# A minibinder for a putative quinol monooxygenase

The target is a putative quinol monooxygenase from Actinomyces massiliensis.

Target sequence: MITIVATFSIPEDNRERFIELAHRLAAGSRAEAGNASYRFVISREDAGVFAFIEEWADTAAVDSHNASEHFTALVPRMVELSDSAPVITQYEEV

Starting binder: SEESEEERLFRELFLAQVFATHQEELSKMGSREEVEAALRESPAIKRLPQYLEELVDLYMREYGQ

Predicted complex (target, then binder):
């Protein structure tokens, strides 16, 4: 099981559009066979900070996700809306 | 011509994700040829094959001799 935490910082004028794209990304990601969980969340401390908390079966599932149409079509648009480089970190249970 | 900031940020993000996904497996390989052959089979690299050479370079820089 691989956990991914992806964090985006979004300026106020771009948040409504970012949320719309994020819901489409989450819907596509949850439909993938290797996805165990895909949660879109907002920081309680900073209204401009959003995250995806993702659980994938294995490395093959993550690699397939990175190849997916919803990832390759939507993530560039979400990066365009961001005010800084998104931070994406992978974890595995110990 | 020059890459936009958004294109650069996505490229860096994509490369980092594919690197992290495969690093344990590929870090045990001893040659550029082995690393390249393995990465050619990645669905992510097949989708965006323009990034293959840079990703191989990243692995060789981190784990190669």
């Amino acid at each position: 099981m691989i956990t991914i935490v992806a964090t985006f910082s979004i300026p106020e004028d771009n948040r409504e559009r970012f949320i719309e794209l994020a819901h489409r990304l989450a819907a596509g990601s949850r439909a993938e066979a290797g996805n165990a969980s895909y949660r879109f969340v907002i920081s309680r401390e900073d209204a401009g900070v959003f995250a995806f908390i993702e659980e994938w079966a294995d490395t093959a599932a993550v690699d397939s996700h990175n190849a997916s149409e919803h990832f390759t079509a939507l993530v560039p648009r979400m990066v365009e809306l961001s005010d800084s480089a998104p931070v994406i970190t992978q974890y595995e249970e110990v | 011509s020059e890459e936009s900031e958004e294109e650069r940020l996505f490229r860096e993000l994509f490369l980092a994700q594919v690197f992290a996904t495969h690093q344990e497996e590929l870090s045990k390989m001893g040659s550029r040829e082995e690393v390249e052959a393995a990465l050619r089979e990645s669905p992510a690299i097949k989708r965006l094959p323009q990034y293959l050479e840079e990703l191989v370079d990243l692995y060789m820089r981190e784990y190669g001799q």

Every structure here, and every gain, loss or tie in binding, is estimated by computation rather than measured.

## Contacts near the target's F71

The binder's F10, in helix 1, rests against the target's F71, V75 and P76, while its loop residue L48 grazes the target's T72. True or false: F10L+L48F binds less well than the parent sequence, meaning the best design so far?

Prediction: True, and by a wide margin. The mutant cannot be placed reliably on the target, so its contacts are unknown, and this result alone cannot assign blame to either substitution.

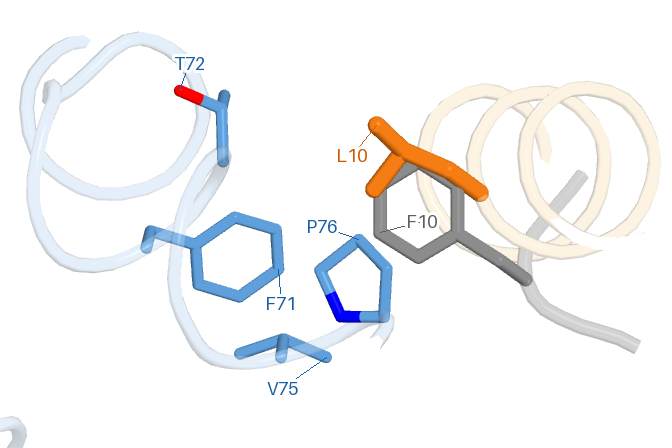
F10L near the target's F71, T72, V75 and P76, with the old side chain in gray, the new one in orange and target residues in blue. In every panel, a dashed line is a polar contact in that particular model; only those that persist from model to model count as bonds in the text.

Suppose someone swaps in F14L, in helix 1, where the phenylalanine only brushes the target's N66 and F71. Would that be an upgrade for binding?

Prediction: No, a steep downgrade. Leucine brushes the same residues, and the binder's P43 now leans on the target's D63, so the contacts do not explain the loss. The larger ring may help support the binder's own fold.

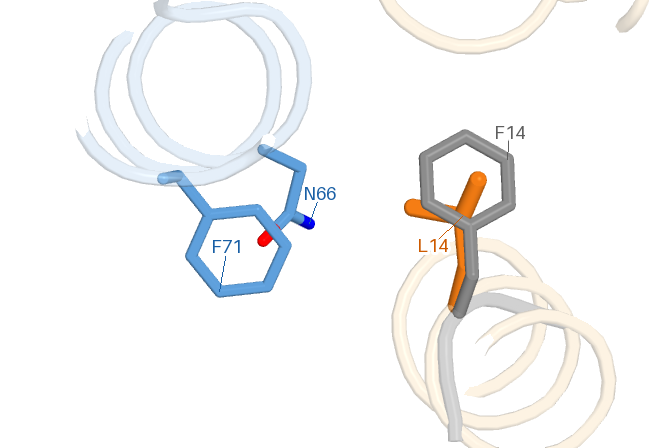
F14L beside the target's N66 and F71.

Is L48F alone, replacing the leucine that grazes the target's T72, a weaker or stronger partner for the target?

Prediction: Much weaker, it appears. Phenylalanine makes fuller contact with T72, yet that brings no benefit. Perhaps the binder's loop cannot accommodate the ring without strain.

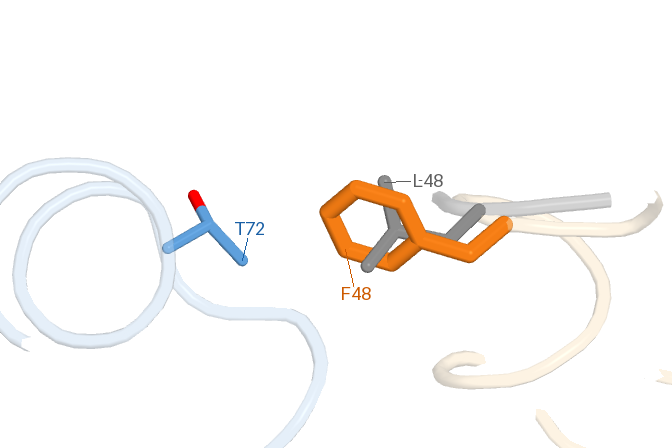
L48F beside the target's T72.

## Around the target's E80, D63 and Q90

The binder's E6, in helix 1, lies against the target's E80. True or false: with E6A, the binder no longer binds as well as the parent sequence?

Prediction: False; it binds better. Alanine still touches E80, but without placing a negative charge beside another. Relief of that repulsion is the likely gain, and alanine also suits a helix. E6A joins the parent sequence.

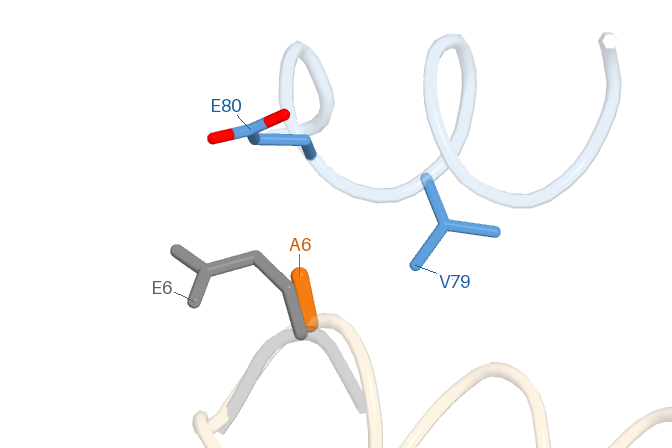
E6A near the target's V79 and E80.

Suppose P43A is introduced at the start of helix 3, where the proline makes only glancing contact with the target's D63 and A67. Would binding improve?

Prediction: Yes, it improves. A43 sits against D63 and hydrogen-bonds to it through the backbone. The binder's A44 gains a backbone bond to D63 as well, and its L48 settles onto the target's T72. Proline lacks a backbone NH, so alanine probably lets the helix end offer better donors to the aspartate. P43A is carried forward.

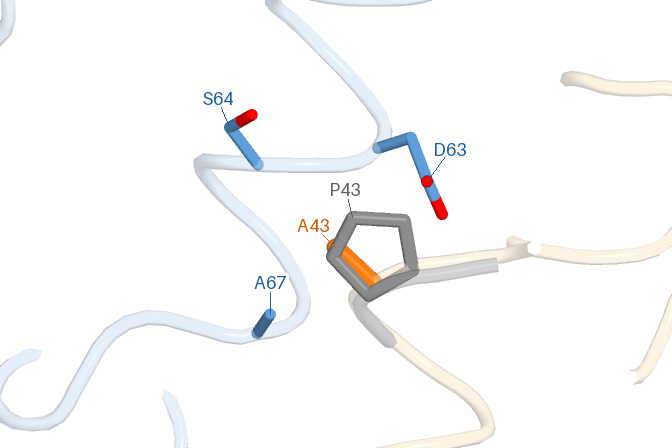
P43A with the target's D63, S64 and A67.

The binder's T21, in helix 1, contacts the target's T59 and V62 and hydrogen-bonds to its Q90. Is the T21A mutant a weaker or stronger partner?

Prediction: Far weaker, it appears. Alanine keeps only the V62 contact. The binder's Q17 also loses its hydrogen bond to the target's I88 backbone and its own backbone bond to Q90, while the binder's E24 ends up near the target's like-charged E92. Threonine, with both a methyl and a hydroxyl, seems to hold this stretch of helix in position.

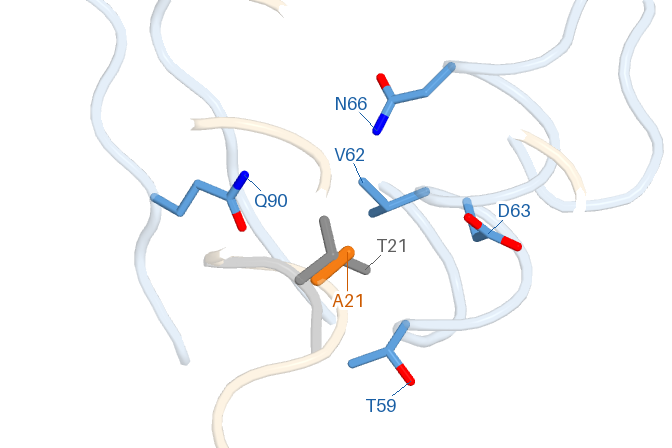
T21A among the target's T59, V62, D63, N66 and Q90.

In helix 3, the binder's A44 touches the target's N66 and bonds to its D63 through the backbone. True or false: A44G binds less well than the parent sequence?

Prediction: True, far less well, and no dependable bound arrangement emerges. Glycine retains a backbone NH, but it removes the methyl group and tends to loosen helices, either of which could unsettle this contact.

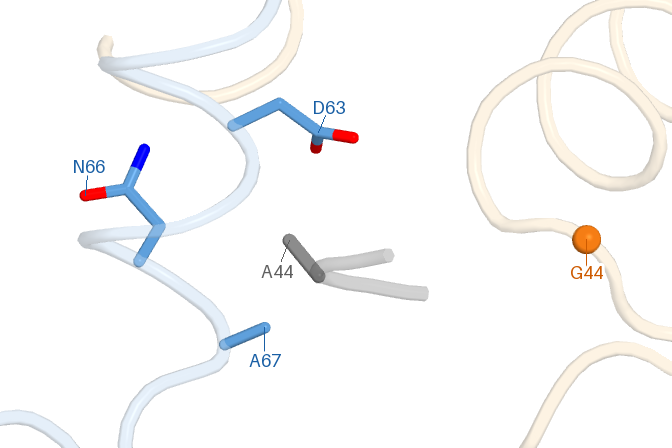
A44G, overlaid on the parent's pose, with the target's D63, N66 and A67.

The binder's Q17, in helix 1, lies against the target's I88 and hydrogen-bonds to the I88 backbone and to Q90. Its T21 also bonds to Q90 and touches the target's T59 and V62. Suppose someone swaps in Q17V+T21I. Would that be an upgrade?

Prediction: No, a downgrade. V17 still touches I88, and I21 meets the target's V62 and D63, but the hydrogen bonds from these positions disappear. The binder's H22 also loses hold of D63. Nonpolar side chains seem ill suited to the polar groups on this target strand, though the two substitutions cannot be judged separately.

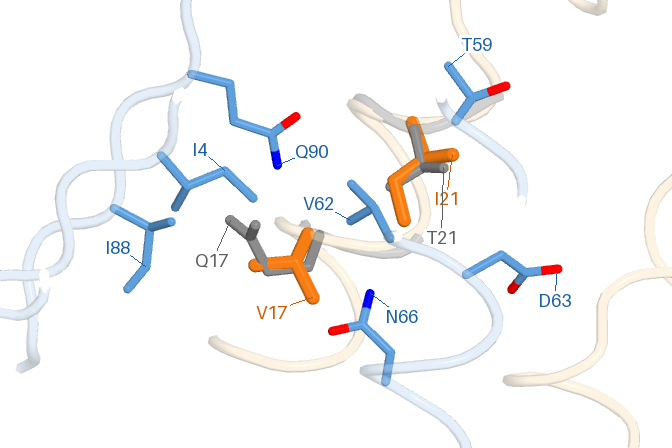
Q17V+T21I near the target's T59, V62, D63, I88 and Q90.

In helix 1, the binder's E5 has no lasting contact with the target, while its H22 touches and hydrogen-bonds to the target's D63. Is E5R+H22F a weaker or stronger partner?

Prediction: Stronger, it appears. R5 reaches the backbone of the target's E80 and S82 and forms hydrogen bonds there, bringing positive charge to an acidic region. F22 stays against D63 without the histidine's hydrogen bond. Either substitution, or both, could account for the gain, and both enter the parent sequence.

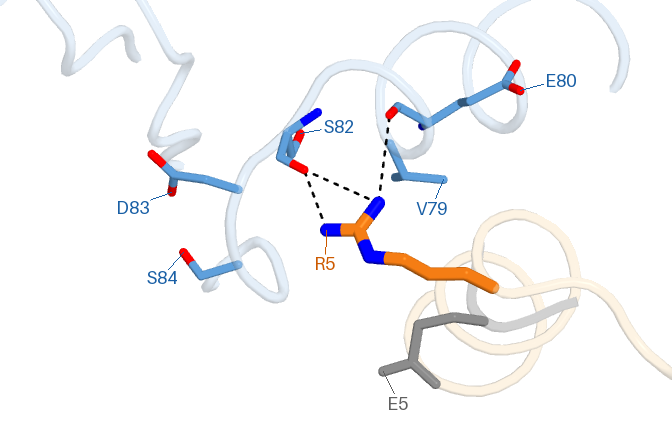
E5R near the target's V79, E80, S82, D83 and S84.

## The hydrophobic patch and the binder's periphery

True or false: F10R, replacing the binder's ring that lies on the target's F71, V75 and P76, weakens binding?

Prediction: True, severely. Arginine keeps only the P76 contact. Farther along the helix, the binder's Q17 picks up the target's N66, and its F22 takes over the target's T59 from T21, without making up the loss. A flexible, charged side chain is probably a poor cover for this nonpolar patch.

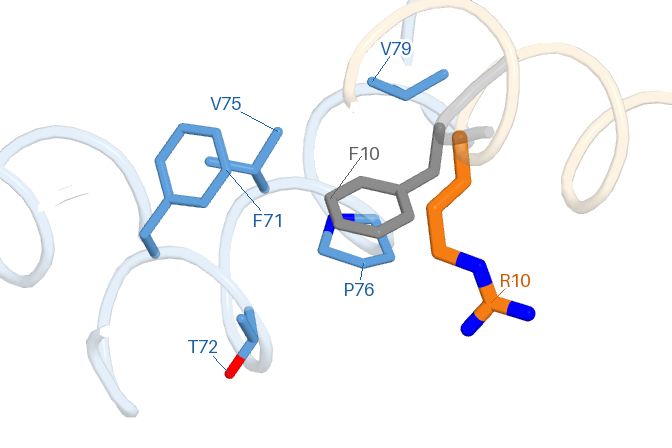
F10R facing the target's F71, V75, P76 and V79.

Suppose someone makes E41A in helix 2, where the binder's glutamate has no consistent contact with the target. Would that be an upgrade?

Prediction: No, more of a wash. Alanine does not engage the target either, so removing a negative charge this far from it seems to matter little. The parent sequence keeps E41.

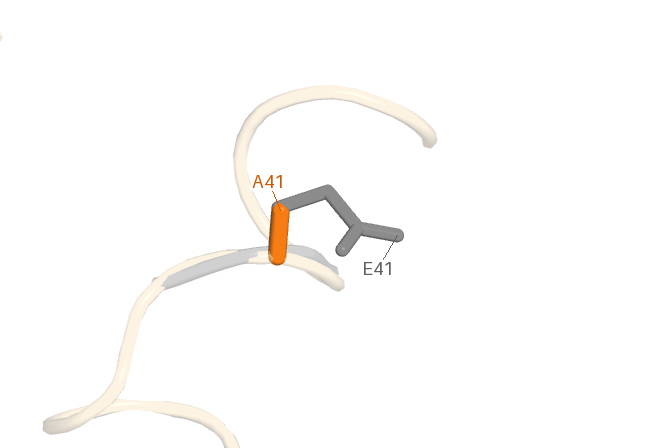
E41A, with no target residue near enough to be drawn.

The binder's R5 bonds to the backbone of the target's E80 and S82, and its F10 covers the target's F71, V75 and P76. Is R5T+F10Y a weaker or stronger partner?

Prediction: Weaker, it appears. Tyrosine preserves the contacts of phenylalanine, but T5 no longer engages the target, and the binder's L13 slips away from the target's V75 and P86. Losing the arginine's reach is a plausible cause, although the tyrosine's added hydroxyl may also contribute.

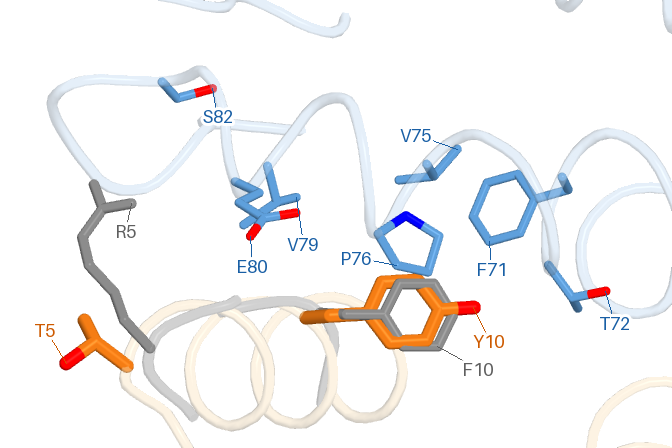
R5T+F10Y with the target's F71, V75, P76, E80 and S82.

True or false: F10L on its own, in place of the ring against the target's F71, V75 and P76, binds less well than the parent sequence?

Prediction: True, much less well. Leucine retains only P76. The binder's L13 loses the target's V75 and P86, and its Q17 gives up a hydrogen bond to the target's Q90, although its R47 gains contact with the target's T72. Being hydrophobic is apparently not enough here: the broad ring seems to span the patch and keep its neighbours seated.

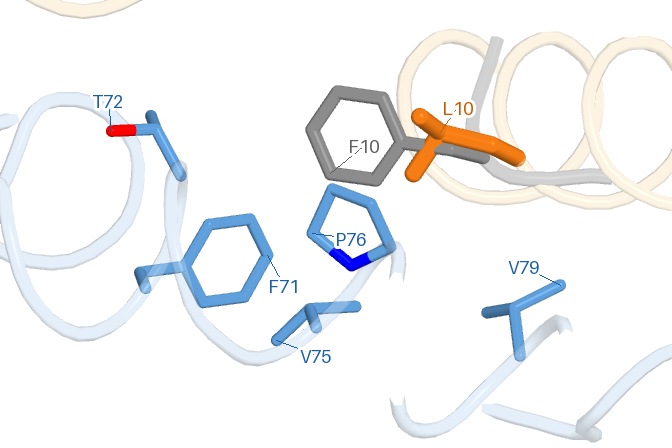
F10L facing the target's F71, V75, P76 and V79.

## The faces of helices 3 and 1

The binder's R47, in helix 3, touches the target's A67, forms a salt bridge with its E69 and hydrogen-bonds to its T72. Suppose someone swaps in R47D. Would binding benefit?

Prediction: No, it suffers. Aspartate keeps the A67 contact but loses the salt bridge and the hydrogen bond. It is probably too short to reach T72, and its charge would repel E69.

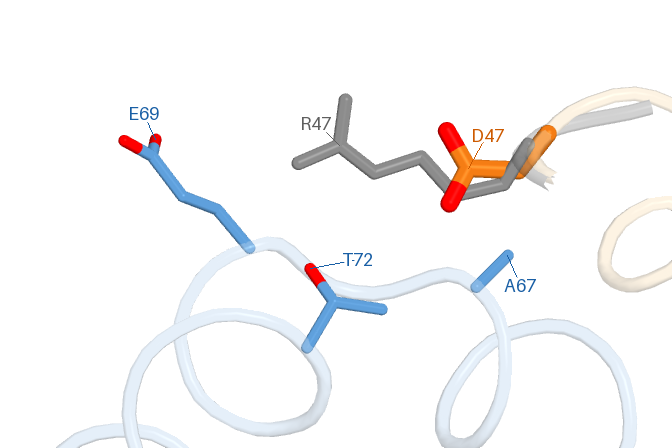
R47D with the target's A67, E69 and T72.

The binder's L13, in helix 1, nestles against the target's V75, P86 and I88. Is the L13Y mutant a weaker or stronger partner?

Prediction: Apparently neither. Tyrosine keeps those contacts and reaches the target's F8 and F71, while the binder's Q17 trades its packing against I88 for a hydrogen bond to the target's N66. There seems to be room for a ring, but gains and losses may cancel. L13 stays.

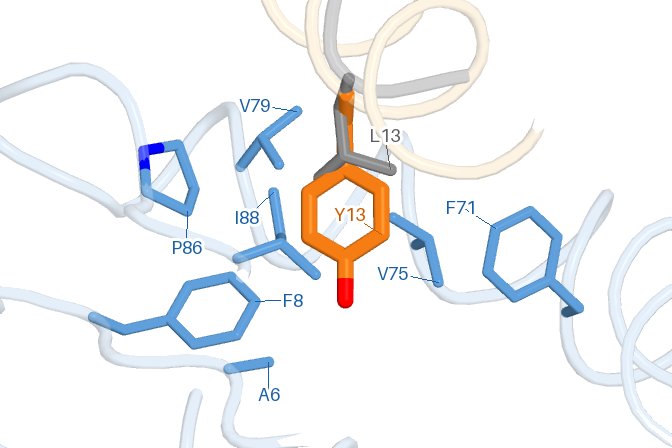
L13Y among the target's F8, F71, V75, P86 and I88.

True or false: A44K, replacing the binder's alanine that touches the target's N66 and bonds through its backbone to the target's D63, weakens binding?

Prediction: True, drastically, leaving no trustworthy model of the complex. A positive charge near D63 might look attractive, but lysine is probably too long for the space. Together with the glycine result, this suggests a close fit around the alanine's methyl group.

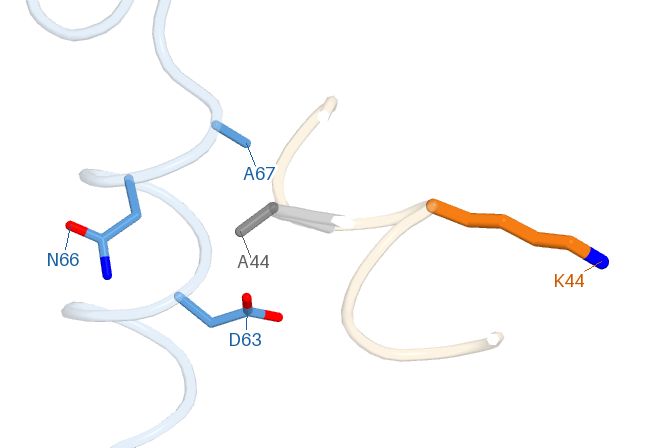
A44K, overlaid on the parent's pose, with the target's D63, N66 and A67.

Suppose F10V replaces the binder's phenylalanine on the target's F71, V75 and P76. Would that be an upgrade?

Prediction: No, a downgrade. Valine touches the target's P76 and V79 but misses F71 and V75, and the binder's L13 loses V75 too. Like leucine and arginine, it seems unable to cover what the ring covers. The contacts do not clearly show why the smaller valine costs less than leucine.

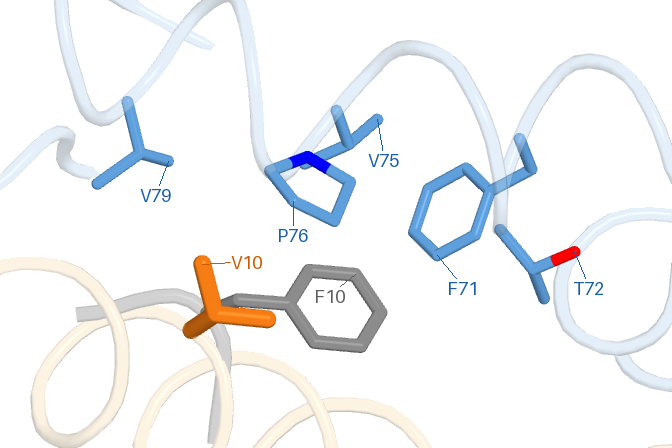
F10V facing the target's F71, V75, P76 and V79.

The binder's F22, in helix 1, rests on the target's D63. Is the F22Y mutant a weaker or stronger partner?

Prediction: Weaker, it appears. Tyrosine keeps the contact and adds a hydrogen bond to D63, so the contacts alone do not account for the drop. That bond may not repay the cost of stripping water from the hydroxyl, especially as D63 already has other partners on the binder.

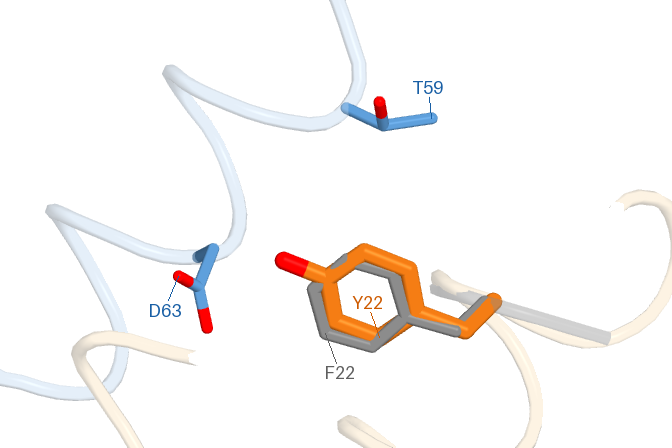
F22Y beside the target's T59 and D63.

## The whole interface

The best design overall carries E5R+E6A+H22F+P43A. It is predicted to bind far better than the starting binder, and its interface is modelled with confidence.

Final binder: SEESRAERLFRELFLAQVFATFQEELSKMGSREEVEAALRESAAIKRLPQYLEELVDLYMREYGQ

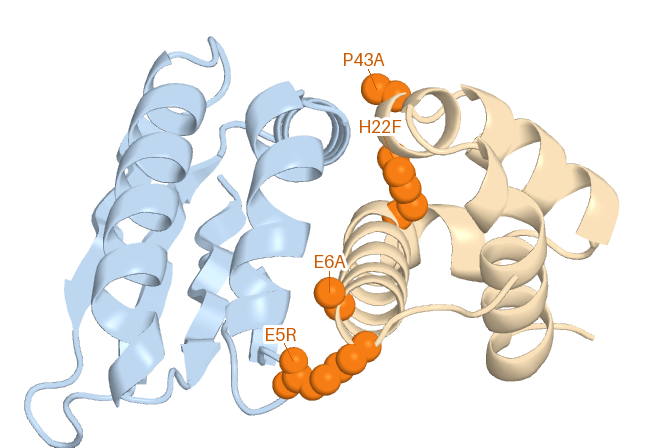
The whole final complex, with the target in pale blue, the binder in pale orange and the side chains that differ from the start as orange spheres.

On the target's hydrophobic patch, the predictions favor phenylalanine at binder position 10, spanning F71, V75 and P76, with leucine or tyrosine beside it at 13. Along the target's I88 and Q90, they favor the hydrogen-bonding Q17 and T21. At the target's D63, they favor alanines at binder positions 43 and 44, which present their backbone NH groups, and phenylalanine over tyrosine at 22. The acidic edges are best met by arginine at 47, opposite the target's E69, and alanine at 6, opposite its E80. Arginine at 5 also looks useful, though it is never tested alone.

The predictions disfavor acidic side chains facing those glutamates, aliphatic or charged replacements for the binder's F10, loss of the polar groups at 17 and 21, and glycine or lysine at 44. They also favor keeping the binder's F14 and L48, whose modest contacts with the target understate the computed cost of replacing them.